A proline in the flexible tail of the target, a toxin from Pseudomonadota, marks one edge of a site otherwise built largely from helices. Facing it is a helical minibinder of 86 residues. No binding measurements enter this account, and every structure and outcome is a prediction.

Target sequence: MPTINGWTVLAHPLFLDQWEKLIEAVDTLKAKKPGDYQKAADAKLLASLVQLVTVNVPSDPTASIYRQGATLGDDRKHWFRAKFGNGRFRLFFRYSSASKVIIFAWVNDENSLRTYGSKTDAYKVFKGMLDDGNPPDDWDTLHKEASDSKAVDRLEKASPPKP

Starting binder: DEAERKKEEAYEVFKEAAKYLSSKDPDEAEETLERLKRALEIVKELAENDDDLSDWIFLLAFKYLYEQVKQLKERMKSKEEKKKKQ

Predicted complex (target, then binder):
Amino acid sequence: MPTINGWTVLAHPLFLDQWEKLIEAVDTLKAKKPGDYQKAADAKLLASLVQLVTVNVPSDPTASIYRQGATLGDDRKHWFRAKFGNGRFRLFFRYSSASKVIIFAWVNDENSLRTYGSKTDAYKVFKGMLDDGNPPDDWDTLHKEASDSKAVDRLEKASPPKP
Amino acid sequence: DEAERKKEEAYEVFKEAAKYLSSKDPDEAEETLERLKRALEIVKELAENDDDLSDWIFLLAFKYLYEQVKQLKERMKSKEEKKKKQ
Repeated sequence: MPTINGWTVLAHPLFLDQWEKLIEAVDTLKAKKPGDYQKAADAKLLASLVQLVTVNVPSDPTASIYRQGATLGDDRKHWFRAKFGNGRFRLFFRYSSASKVIIFAWVNDENSLRTYGSKTDAYKVFKGMLDDGNPPDDWDTLHKEASDSKAVDRLEKASPPKP
Repeated sequence: DEAERKKEEAYEVFKEAAKYLSSKDPDEAEETLERLKRALEIVKELAENDDDLSDWIFLLAFKYLYEQVKQLKERMKSKEEKKKKQ
């Protein structure tokens, strides 16, 4: 499992699905415009996620900038998010200081942007996903699903070679 | 392995540069950009010479980080010049 700044970094299969789809989209763009694809929105999104996942969040997942408070409900203050893309995107994650584990769970897409109070709002969508049990809100279940050997292998394949 | 060692060195530069964005020390900006530029050439060569998925993703992230540091340096330099004119 990758360890970054003393944190074990894991990703839930939901995030890994999004991550791999984004990689595939950028790879397609790279094939079409090999000298110019870096300017595309999807390429910038992927680059931002790599920086957040491998450096920014593991540098201090407890930082107050990641707190969403009670936006997901009073009983869900243990979920955090990193805003990026000029505030258009949120990367949702949890951490355990006791076990020094970070789990990245989900990122909103363009369909959930700019529609506050609707079913496409990032917080409303993620709250609904938690209500449906995927990702699980329970830490032990979330951790089990993120630490599955397939999930760990998927994350390591698409990460920089060494923490 | 020489390729693996080069990747590790480049990753350390990437981590340091990302932390620089948080510190925003203008005196370190030029050195950070020069280190990023050298590391970027290493990562570019690695990505061009293999089909490893992680190498081209790393190259992409490196280029974006370089641009972020460059833009931050230009903003800080412009801010300092306005203060001197006052």

At the start, the binder's first helix lies against the target's Q51, T54, V55 and the tail from P161 to P163. Its third helix covers a stretch of surface from target I23 to V50 and reaches the tail at P160. Each round makes one or more swaps in the binder and is compared with the baseline, the best design so far.

## Round 1: the third helix

What does L53R+S54R+L65Q do to the starting design? It comes out ahead in the prediction and becomes the baseline. Binder R53 keeps the leucine's contact with target I23 and adds a salt bridge to E24. R54 lies along target K157, A158 and S159, where serine had little reach, and Q65 turns a faint contact with target Q51 into a hydrogen bond. Longer polar side chains seem to suit these spots, though no one swap can take the credit.

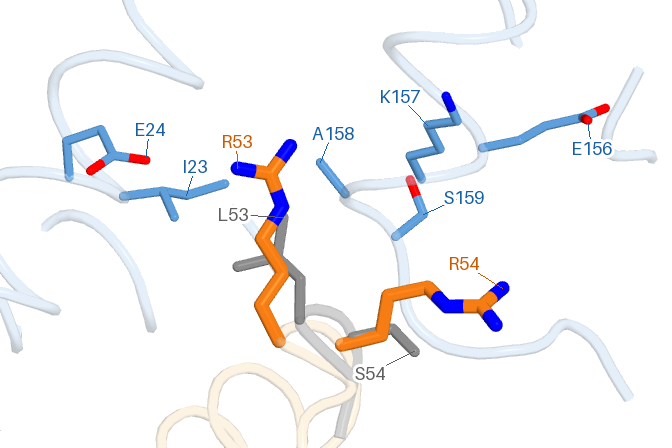
S54R and L53R near target I23, E24 and E156 to S159, with old side chains in gray, new ones in orange and target residues in blue. Here and below, any dashes link polar atoms that lie close in one sampled model; a bond that most other predictions lack is treated as absent in the text.

## Round 2: positions 12, 15 and 61

How does E12L+K15M+A61P fare? It ranks far lower, with no reliable bound arrangement, and is discarded. Binder E12 and K15 only graze the target, whereas A61 sits against target V50. Proline lacks the backbone NH that a helix needs, so a distorted third helix is the likeliest cause, although A61P is not tested alone.

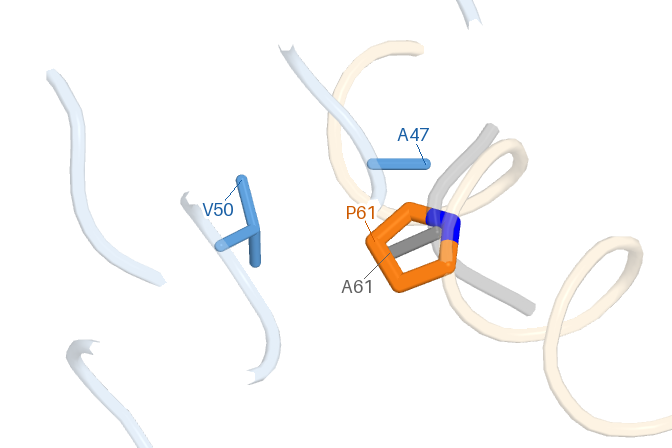
A61P beside target A47 and V50.

## Round 3: positions 54 and 76

What comes of R54E+M76L? The ranking is about level, so the baseline stays. Binder E54 trades the arginine's contacts with target K157 to S159 for P160 and K162, while position 76 has no lasting contact either way. That a charge reversal is tolerated suggests the tail offers position 54 more than one place to rest.

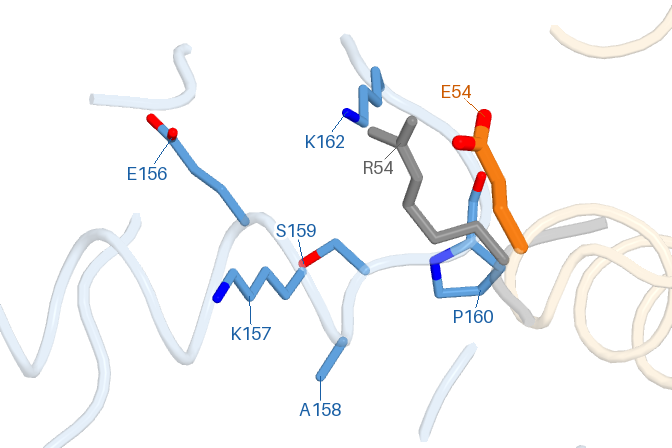
R54E along target E156 to P160 and K162.

## Round 4: position 14

What happens with F14L alone? The design comes out behind in the prediction and is dropped. Binder F14 rests on target Q51 and V55, but leucine reaches only V55, and nearby binder A18 loses V55 too. A few new contacts form elsewhere, yet the broad aromatic ring apparently covers this helix surface better than a smaller, branched side chain.

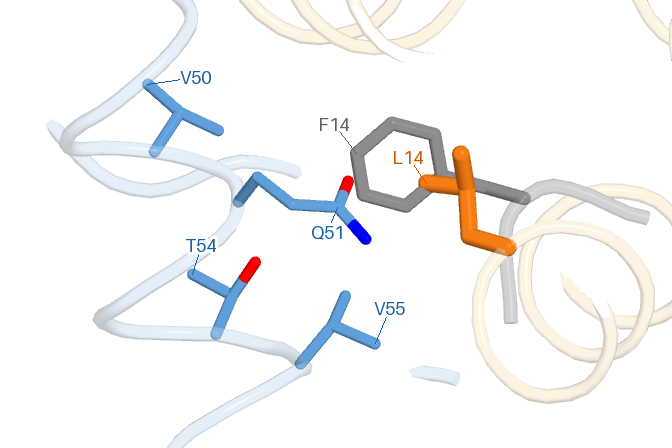
F14L facing target V50, Q51, T54 and V55.

## Round 5: positions 11, 57 and 60

Where does Y11N+I57F+L60F land? It lands far behind, without a trustworthy model of the complex, and the baseline stands. Three contact sites change at once: binder Y11 at target T54 and the tail, I57 at target I23, and L60 at target Q38, A43 and L46. Asparagine removes a large contact surface and the two new rings may crowd the interface, but these effects cannot be separated.

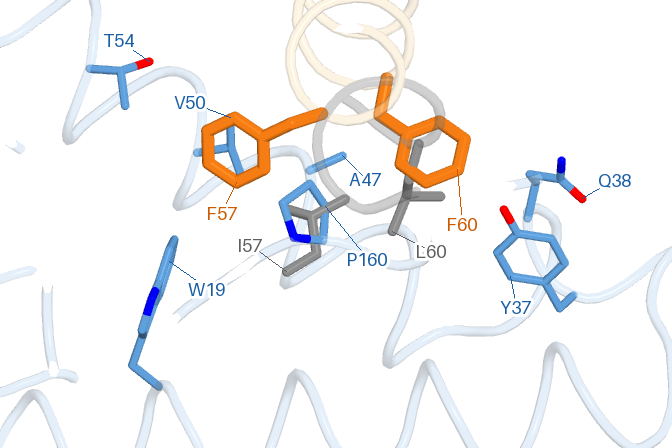
L60F and I57F among target W19, Y37, Q38, A47, V50, T54 and P160.

## Round 6: position 12

What is the effect of E12R? The rank is essentially unchanged, and the swap is not kept. Binder E12 only brushes target P163, and arginine finds no steady partner. Charge seems to matter little this far out on the rim.

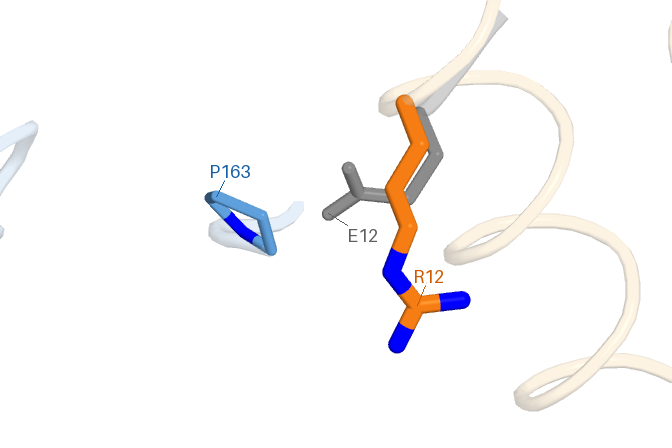
E12R near target P163.

## Round 7: position 11

How does Y11F compare? It ranks higher and joins the baseline. Binder Y11 hydrogen-bonds to the backbone of target T54 and leans on K162 and P163. Without the hydroxyl, the ring settles against T54, V55 and P161. Binder F58 also gains target P161 and R54 bonds to the backbone of E156, while binder Y64 loses target S48. A closer fit of the ring on nonpolar surface plausibly outweighs the lost hydrogen bonds.

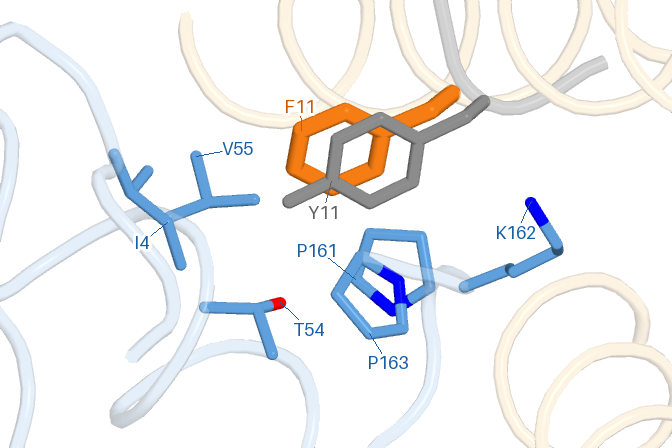
Y11F among target I4, T54, V55 and P161 to P163.

## Round 8: position 14

What does F14L do with binder F11 next to it? It falls far behind in the prediction, so F14 stays. Leucine again holds target V55 and lets go of Q51. Binder K15 also loses V55 and A18 loses Q51, which suggests that the ring helps seat this whole part of the first helix.

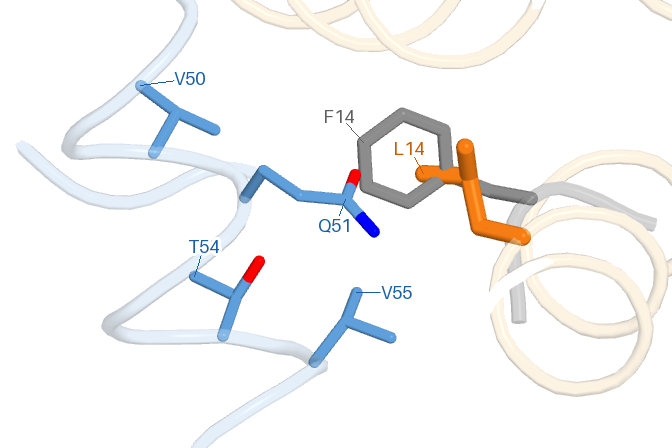
F14L against target V50, Q51, T54 and V55.

## Round 9: positions 38, 58 and 63

What follows from R38K+F58L+K63Q? The trio ranks lower and is set aside. Binder position 38 is away from the interface. L58 still meets target P160 and P161, but lacks the aromatic face that stacks well on proline rings. Binder Q63 scarcely reaches target Q38, to which lysine was hydrogen-bonded, and binder Q65 loses its bond to Q51. Any of these changes could contribute.

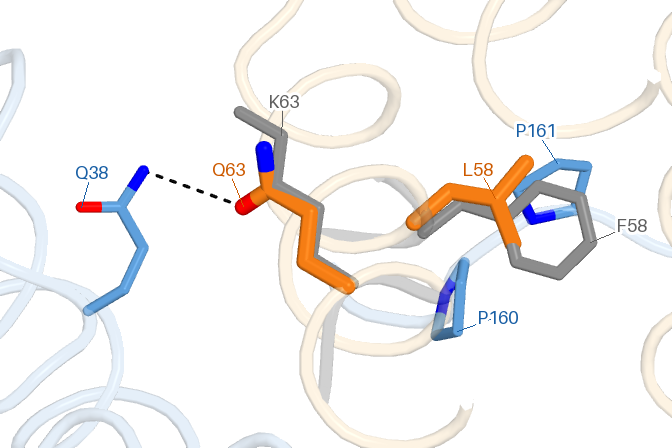
F58L and K63Q with target Q38, P160 and P161.

## Round 10: positions 63 and 64

And K63Q+Y64N? This pair comes out ahead in the prediction, and both swaps are carried forward. Binder Q63 rests against target Q38 in place of a hydrogen bond, and N64 keeps target A47 while giving up the tyrosine's contact with K44. The contacts do not explain the gain. Since K63Q appears both here and in round 9, its effect evidently depends on, or is outweighed by, the swaps that accompany it.

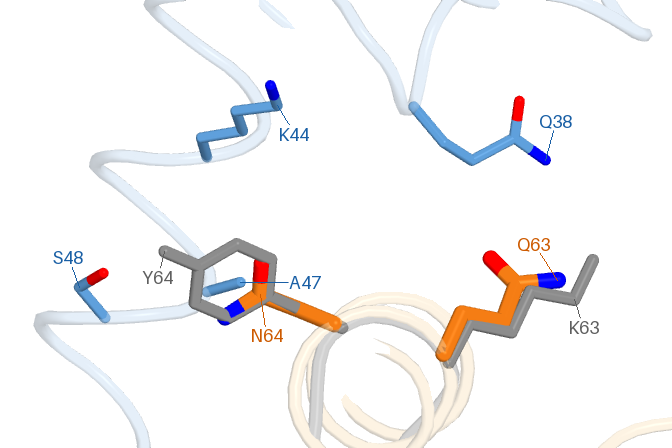
Y64N and K63Q near target Q38, K44, A47 and S48.

## Round 11: positions 14, 57 and 71

How does F14L+I57L+Q71E turn out? It ranks far lower and is not adopted. Binder L14 loses target Q51 as before. L57 keeps target I23 but exchanges P160 for L46 and A158, and binder R53 loses its salt bridge to E24. Position 71 stays clear of the target. Given its earlier results, F14L may account for much of the drop.

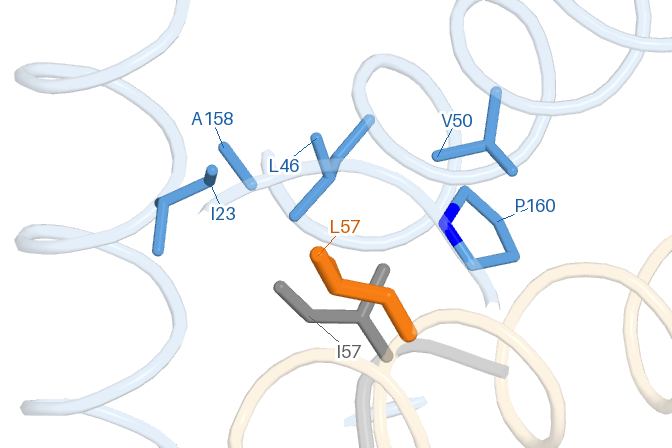
I57L amid target I23, L46, V50, A158 and P160.

## Round 12: position 56

What does W56S bring? The design comes out behind, and tryptophan is retained. Binder W56 spreads over target I23, V26, D27, K30 and L46, whereas serine barely reaches K30. As this is the only swap, the loss most likely comes from uncovering that broad, partly hydrophobic patch.

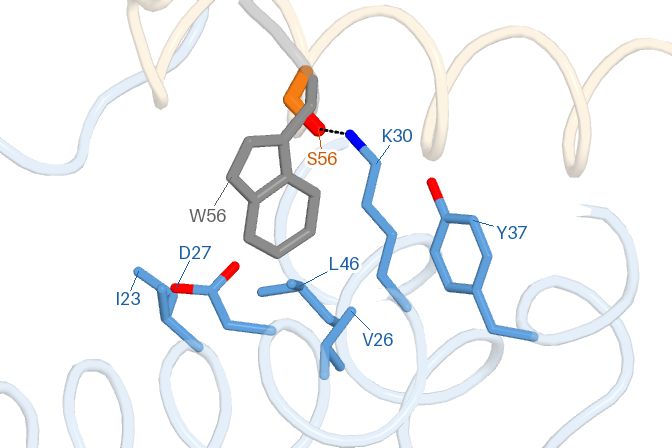
W56S facing target I23, V26, D27, K30, Y37 and L46.

## Round 13: position 14

How does F14L fare on the baseline that now carries Q63 and N64? It ranks far lower, and nothing is carried forward. Binder positions 14 and 18 both lose target Q51, and R54 loses its bond to the backbone of E156. New contacts, such as binder I57 with target V50, do not compensate. On three different baselines, leucine has now trailed phenylalanine here.

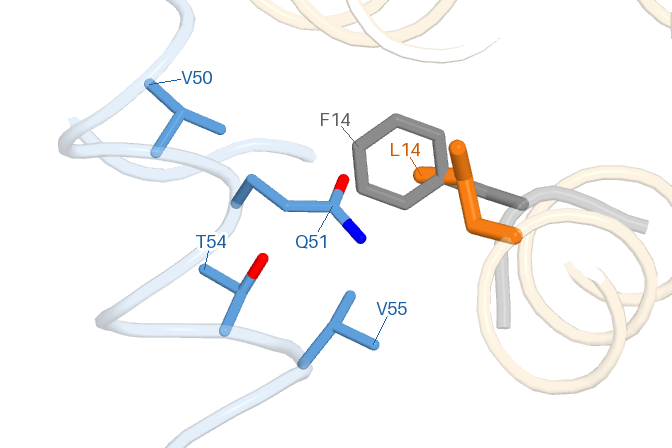
F14L next to target V50, Q51, T54 and V55.

## Round 14: positions 8, 14 and 57

What about E8R+F14L+I57L? The prediction puts it far behind the baseline, which is kept. Binder R8 gains a contact with target P163, but L14 again misses Q51 and L57 again shifts from P160 toward L46 and A158. F14L alone produces a large drop on this baseline, so the round says little about the other two swaps.

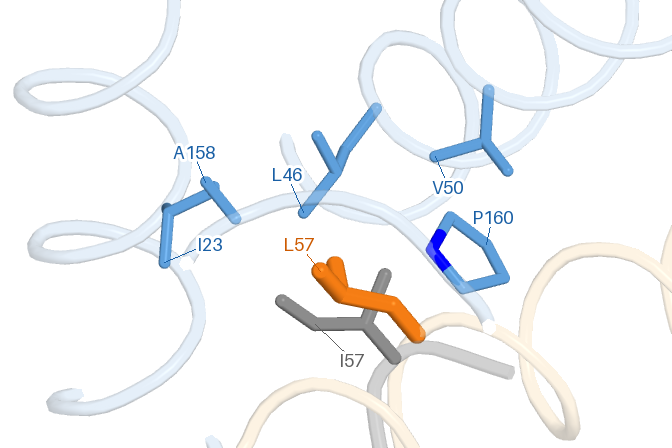
I57L with target I23, L46, V50, A158 and P160.

## Round 15: positions 58 and 61

Where does F58S+A61V stand? It ranks far lower and is left behind. Binder S58 only skims target P160 and P161, which the ring had covered. The bulkier V61 reaches target Q51 as well as V50, while binder F14 loses Q51 and F11 loses T54 and V55. The serine may release the tail, the valine may push the first helix out of place, or both.

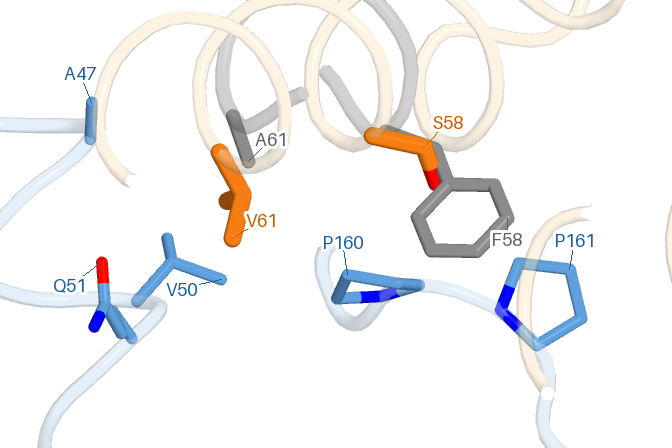
A61V and F58S beside target A47, V50, Q51, P160 and P161.

## Round 16: positions 8, 47 and 50

What results from E8R+A47V+D50K? The design comes out far behind in the prediction, leaving the baseline as it is. Binder R8 touches target K162 and P163, and binder position 47 makes no steady contact. D50K removes a salt bridge from the binder's loop to target K162. Two acidic residues turn basic near that lysine, so unfavorable charge is a reasonable explanation, though no swap is isolated.

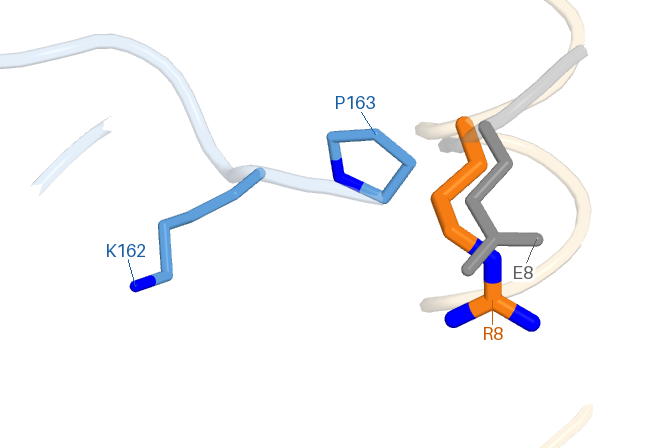
E8R near target K162 and P163.

## The best design

The best design overall is the baseline from round 10, carrying Y11F+L53R+S54R+K63Q+Y64N+L65Q. It ranks far higher than the start, and its interface is predicted with confidence.

Its sequence: DEAERKKEEAFEVFKEAAKYLSSKDPDEAEETLERLKRALEIVKELAENDDDRRDWIFLLAFQNQYEQVKQLKERMKSKEEKKKKQ

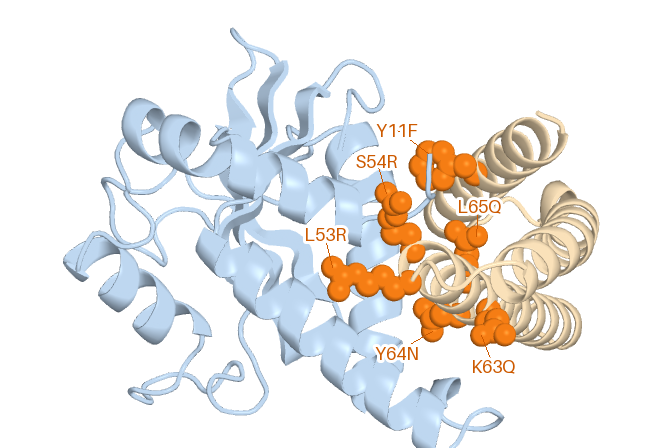
The whole final complex, with the target in pale blue, the binder in pale orange and side chains that differ from the start as orange spheres.

## What this target wants

The predictions favor aromatic rings at three binder positions, each supported by a single swap. F14 covers target Q51 and V55, where leucine consistently ranks lower. F11 fits against T54, V55 and P161 and ranks above tyrosine. W56 spans the patch around target I23, V26 and L46, which serine leaves bare.

With less certainty, since the swaps come in groups, they favor binder F58 on the target's tail prolines, aliphatic I57 and L60 along the third helix, and a small A61 against target V50. Around this core, the favored side chains are polar: binder R53 pairs with target E24, D50 with K162 and Q65 with Q51, while Q63 and N64 rest on target Q38 and A47. Binder positions 12 and 54 appear to tolerate either charge.

The predictions argue most directly against shrinking F14 or W56. They also suggest avoiding a smaller residue at binder position 58, extra bulk at 57, 60 or 61, proline within the third helix, and positive charge in place of the aspartate that meets target K162.